Side-chain swaps in a minibinder against an archaeal oxidoreductase domain

The target was a GFO/IDH/MocA-like oxidoreductase domain-containing protein from Archaea.

Target sequence: MSSKRVGPYNPRIRDVGIIIDLGVHDIDIMSFLLEEKVKTVYATGGKRIHPFEDFATILMTFGNTCTGLIDTNWHTPHKVRSLTVVADKGIAEVDYIEQKLILFDKEWEKDAKIERKEPLAIELDCFINYLKKNTAPPVSGEEGLHALEVAISAIDSYMNNKIIKI

Starting design, an 84-residue minibinder: MNIDKLISIFNPPRLLFALLKAVAAAPGKPEEARFFARIAFRQFSFLIEDADPESSERLRRLLDRLKRELEEALDDDDDDDFDQ

All structures and effects described here are predictions from a structural model, plausible but unverified by experiment.

The first trial set N11Q/P12S/V23A against the starting design, and predicted binding was stronger. In the binder's first helix, N11 had made no steady contact, whereas Q11 hydrogen-bonded to the target's E115 backbone and to R116, and lay against K117. In the adjoining loop, S12 traded proline's contacts with target E118, L120 and E123 for a hydrogen bond to E123. Position 23 stayed clear of the target. The new polar contacts may explain the gain, though no swap could be credited alone. All three were carried forward.

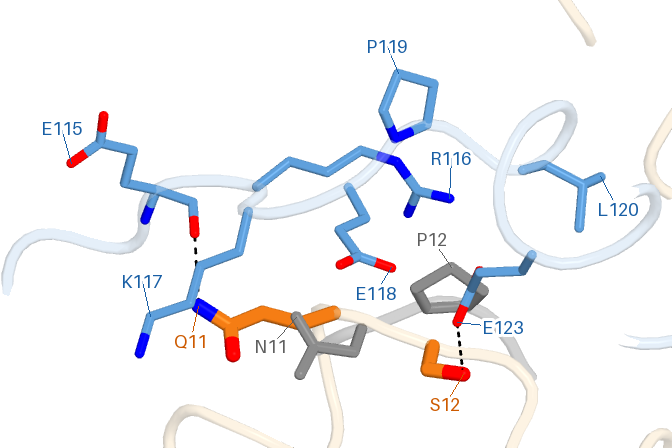
N11Q and P12S near target E115, R116, K117 and E123, with old side chains in gray, new ones in orange and target residues in blue. Only one of the repeated predictions is pictured each time, with dashes for its possible hydrogen bonds; some don't hold up in repeat predictions, and the text doesn't count them.

The K5Y/R14K/F17Q variant's affinity was estimated to be far lower than that of the best design so far. No reliable bound arrangement emerged, so only the old contacts offered clues. Binder K5 had formed a salt bridge with target E35, R14 had paired with target D28 and E143, and F17, in the second helix, had rested on target L120, E123, L124 and F127. Putting a polar amide on that largely hydrophobic patch was one plausible cost.

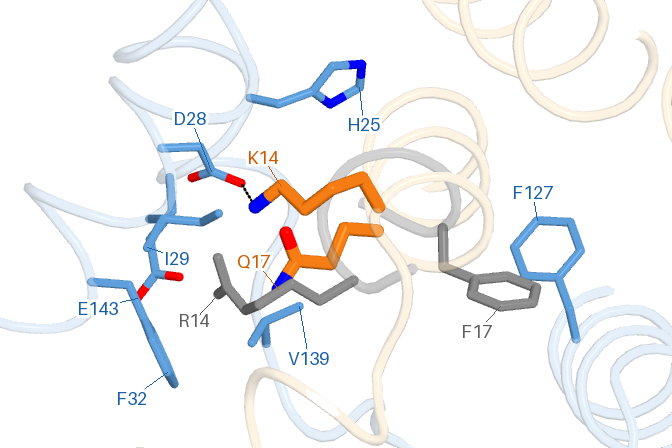
R14K and F17Q with target D28, F32, F127 and E143.

With E69D in place, predicted binding stayed level. In the binder's fourth helix, the shorter aspartate kept the salt bridge to target K132 but no longer packed against it. Side-chain length seemed to matter little here, and E69 was retained.

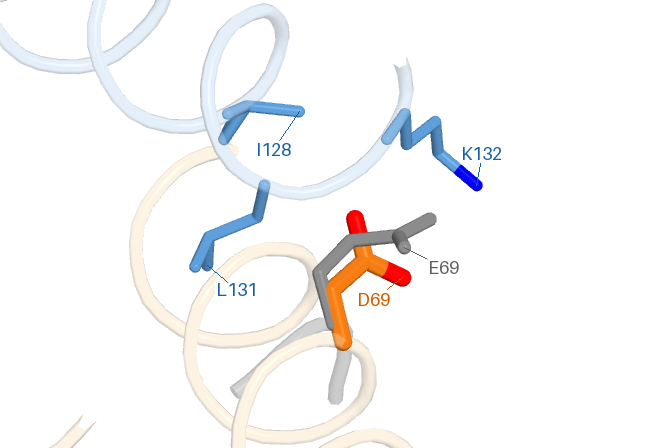
E69D beside target I128, L131 and K132.

M1K/A22V likely made the design a far looser binder. The model could not place it with confidence. The binder's terminal M1 had lain on target A87, G90, I91 and A92, a mostly nonpolar surface ill suited to a charge. A22, in the second helix, had sat against target G141 and L145, where a branched valine may have lacked room. Either swap could have been responsible.

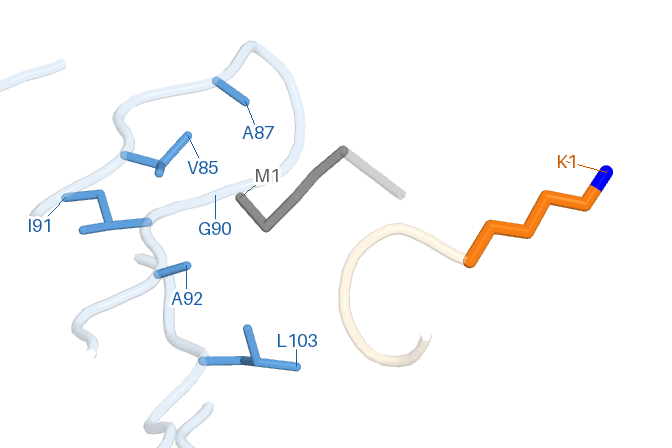
M1K, laid onto the earlier design's pose, near target V85, A87, G90, I91 and A92.

The next trial concerned I9R/S12Y/L20W, and predicted binding worsened greatly. The variant had no dependable docked position. Binder I9 had nestled among target I29, F32, V94 and Y96, surroundings that would poorly accommodate arginine's charge. The other swaps put large rings where S12 had hydrogen-bonded to target E123 and L20 had touched target F127, so crowding was also possible.

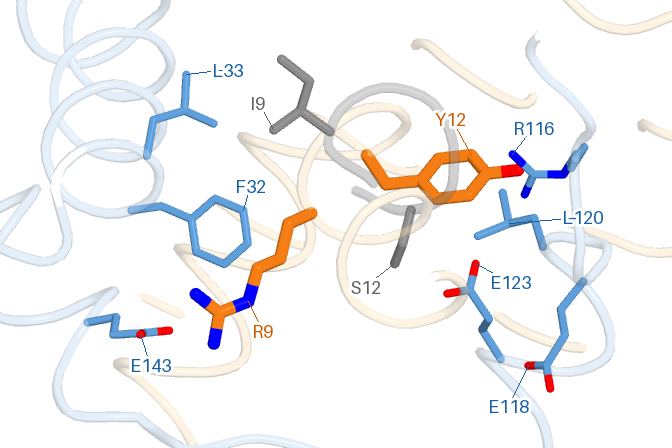
I9R and S12Y, laid onto the earlier design's pose, with target F32, L33, L120 and E123.

For F17L/L62F, relative to the best design so far, modelled binding deteriorated sharply. How this variant would sit on the target was uncertain. Binder F17 and L62, from the second and fourth helices, had both leaned on target L124, with L62 also touching A121. Exchanging the ring and the leucine preserved composition but probably not shape, suggesting that hydrophobicity alone was not enough.

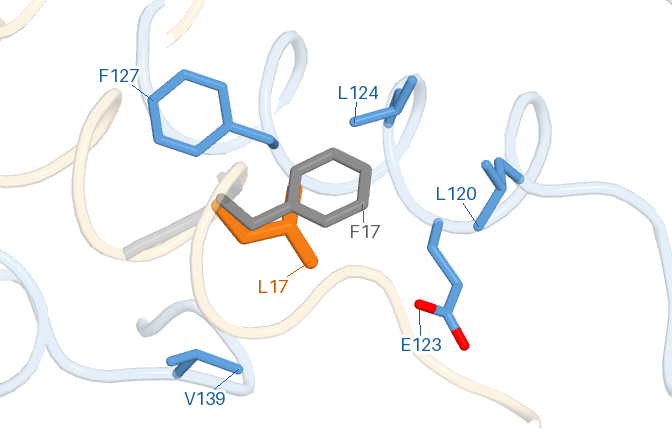
F17L facing target L120, E123, L124 and F127.

S12A/F17V, set against the best design so far, was predicted to bind more weakly. Without a hydroxyl, binder A12 lost the hydrogen bond to target E123. V17 still touched E123 but fell short of target L120, L124 and F127. Both side chains had shrunk and given up contacts, and their shares of the loss could not be separated.

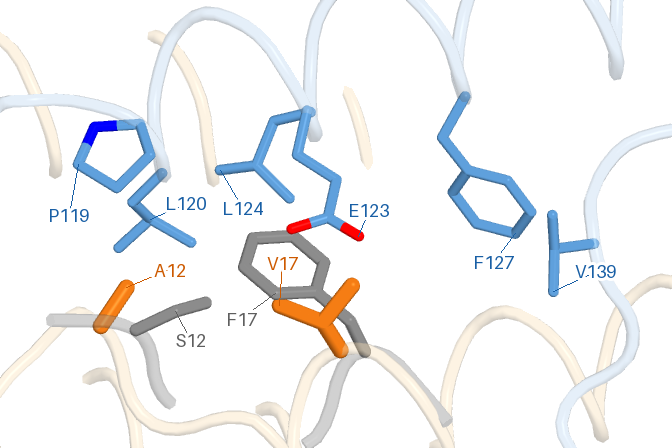
F17V and S12A near target L120, E123, L124 and F127.

The F10I variant's affinity was estimated to be higher than that of the best design so far. From the binder's first helix, F10 had covered target V94, Y96, Q99, L101 and I114. Isoleucine kept only V94, Q99 and I114, while the neighboring binder Q11 gained contact with I114. The contacts did not readily explain the gain, although a compact side chain may have seated the helix better on the target's strands. F10I was carried forward, its benefit attributable to a single swap.

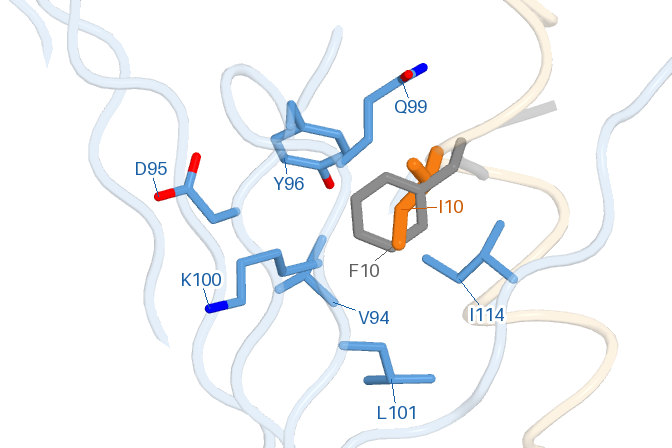
F10I against target V94, Y96, Q99, L101 and I114.

With I10Y/S12R in place, predicted binding fell steeply. Binder Y10 kept isoleucine's partners, added target D95 and Y96, and hydrogen-bonded to the target's K100 backbone, but binder Q11 lost its contact with I114. R12 found no steady partner in place of serine's bond to target E123. The loss of that bond, the return of a ring at position 10, or both may have outweighed the added contacts.

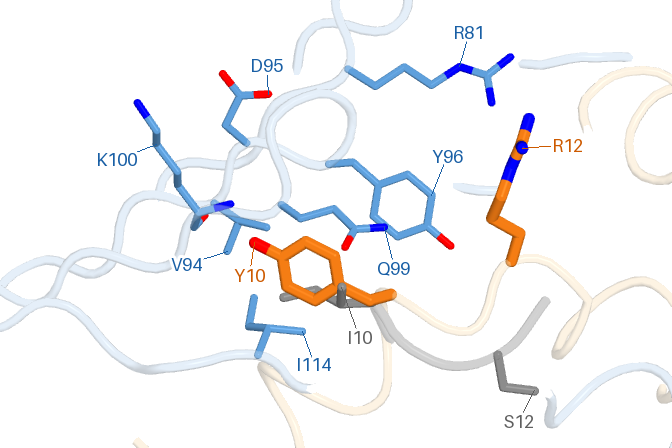
I10Y and S12R with target V94, D95, Y96, K100 and I114.

R38W likely made the design a looser binder. In the binder's third helix, R38 had formed a salt bridge with target D15, which the neutral tryptophan only grazed. Because the swap was made alone, it pointed fairly directly to the value of a positive charge opposite this aspartate.

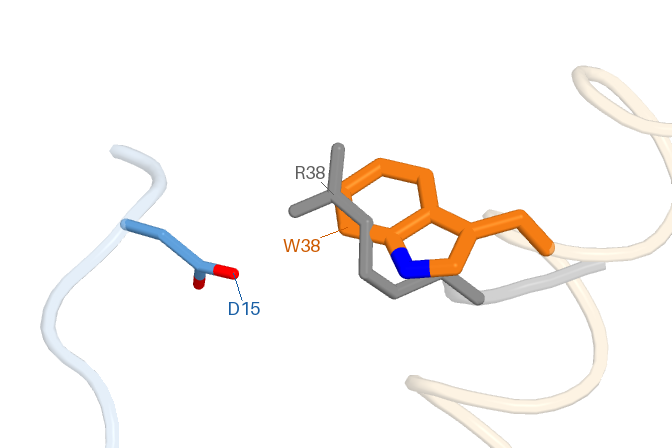
R38W beside target D15.

Next came I9Y/F17M, with which predicted binding worsened markedly. Binder Y9 kept contact with target I29 and F32, left L33 and Y96, and hydrogen-bonded to D28 and the H25 backbone. M17 touched target E123 and F127 but lost L120 and L124. Since the tyrosine had found new partners, the missing leucine contacts were the likelier cause, though this trial could not settle it.

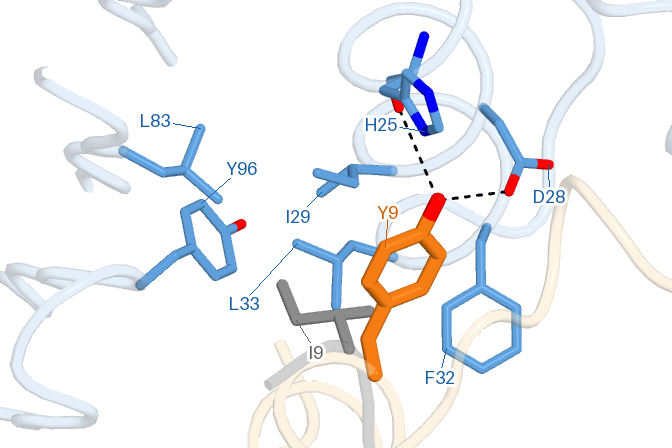
I9Y among target H25, D28, I29 and F32.

For F17W/E49K, modelled binding deteriorated relative to the best design so far. Binder W17 touched target L124 and F127 and hydrogen-bonded to E123, but it lost L120, and binder S12 lost its own bond to E123. In the third helix, K49 replaced a salt bridge to target R12 with a close approach of like charges, and binder F46 also lost contact with that arginine. Both the larger ring and the reversed charge were plausible liabilities.

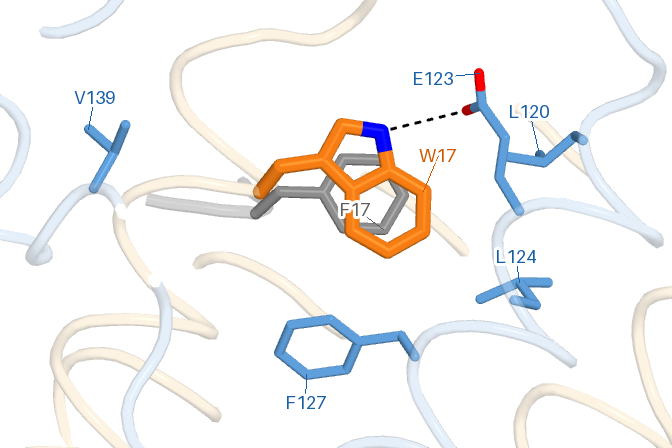
F17W facing target L120, E123, L124 and F127.

I9Y/A18S, compared with the best design so far, gave stronger predicted binding. Binder Y9 again lay on target I29 and F32 and offered its hydroxyl to D28. In the second helix, A18 had only brushed target G141 and G144, whereas S18 hydrogen-bonded to the backbone of S140 and G144. A small hydroxyl suits such a glycine-rich stretch, where the main chain is accessible. Both swaps were carried forward, with the credit undivided. Tyrosine's presence here suggested that the earlier loss with I9Y/F17M owed more to the methionine.

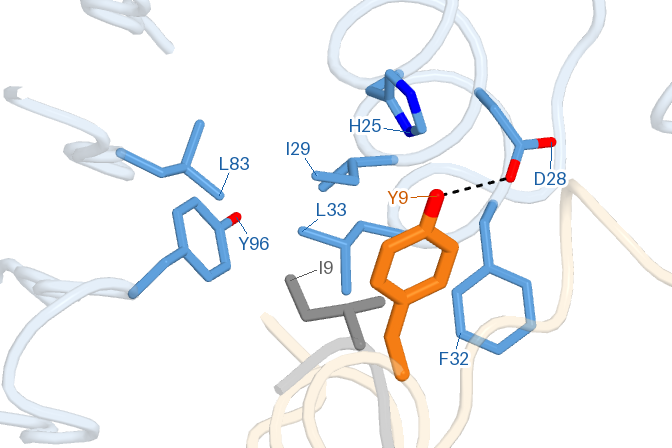
I9Y with target D28, I29, F32, L33 and Y96.

The S18D/F44L/E49I variant's affinity was estimated to be far below that of the best design so far. Binder D18 kept a hydrogen bond to the target's G144 backbone but lost the one to S140, and brought a negative charge close to target D28 and E143. In the third helix, L44 scarcely reached target L120 and L124, on which phenylalanine had rested, and I49 gave up the salt bridge to target R12. Repulsion, thinner packing and the lost ion pair may all have contributed.

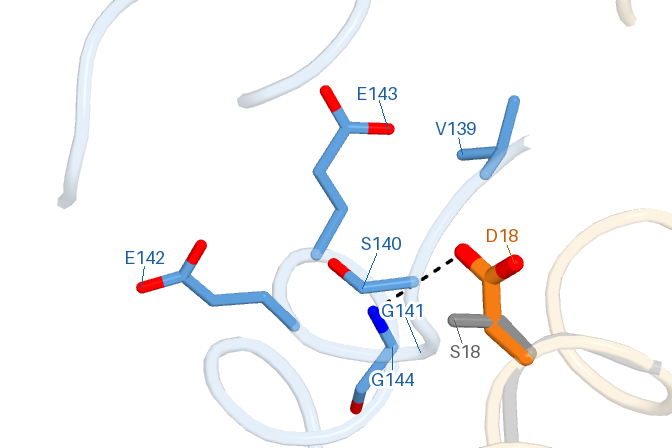
S18D near target S140, G141, E143 and G144.

With R14P/A26R in place, predicted binding rose. Binder R14 had paired with target D28 and lain on F32, while P14 made only glancing contact with D28. In a binder loop, R26 just reached target L145, where alanine had no steady contact. These contacts did not explain the gain. Proline may have steadied the start of the second helix, and elsewhere binder Q11 gained a main-chain hydrogen bond with target K117, F17 reached target V139, and Q43 bonded to target H25, although K5 lost its salt bridge to target E35. Both swaps were kept.

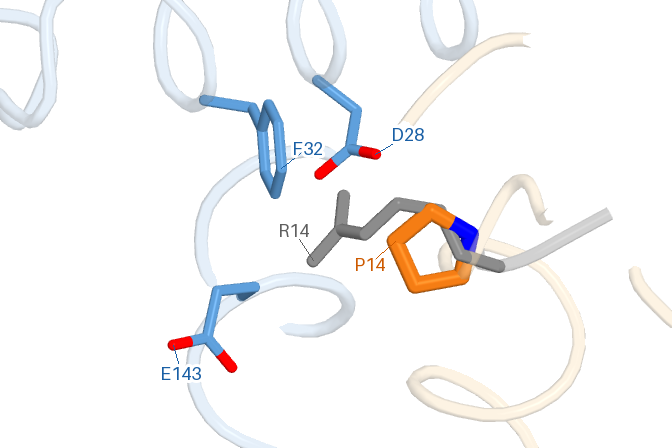
R14P beside target D28, F32 and E143.

That variant was the best overall, carrying I9Y/F10I/N11Q/P12S/R14P/A18S/V23A/A26R. It was predicted to bind far better than the starting design, with a confidently modelled interface.

Final design: MNIDKLISYIQSPPLLFSLLKAAAARPGKPEEARFFARIAFRQFSFLIEDADPESSERLRRLLDRLKRELEEALDDDDDDDFDQ

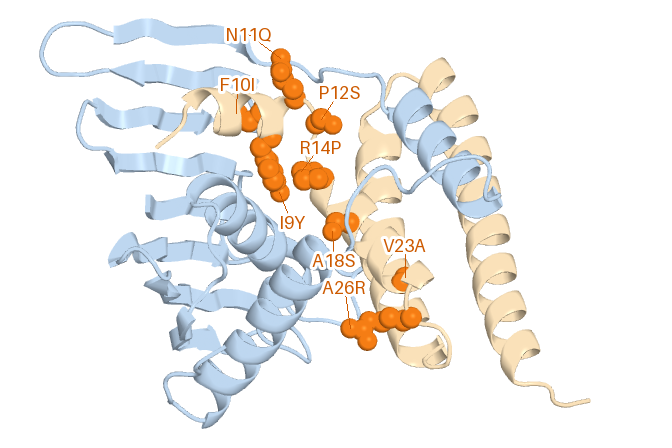
The whole final complex, with the target in pale blue, the binder in pale orange and side chains that differ from the start as orange spheres.

The predictions favored a binder that covered the target's L120, L124 and F127 with well-fitted hydrophobic side chains, including phenylalanine at binder positions 17 and 44 and leucine at 20 and 62. Every variant that replaced F17 fared worse, although each carried other swaps too. In the first helix, they favored compact isoleucine over a ring at position 10, against target V94 and I114, and accommodated tyrosine at 9, spanning target I29, F32 and D28.

Around this packing, the favored designs had glutamine at binder position 11 along target R116 and K117, serine at 12 for target E123, and serine at 18 for the target's S140 and G144 backbone. Arginine at 38 opposite target D15 was supported by a single swap, and glutamate at 49 opposite target R12 only by combined ones. Position 69 accepted either acid, and position 14 did not need its salt bridge. On the evidence of combined swaps, the predictions argued against bulk at positions 12 and 22, a positive charge at 1, 9 or 49, and a negative charge at 18 beside the target's acidic side chains.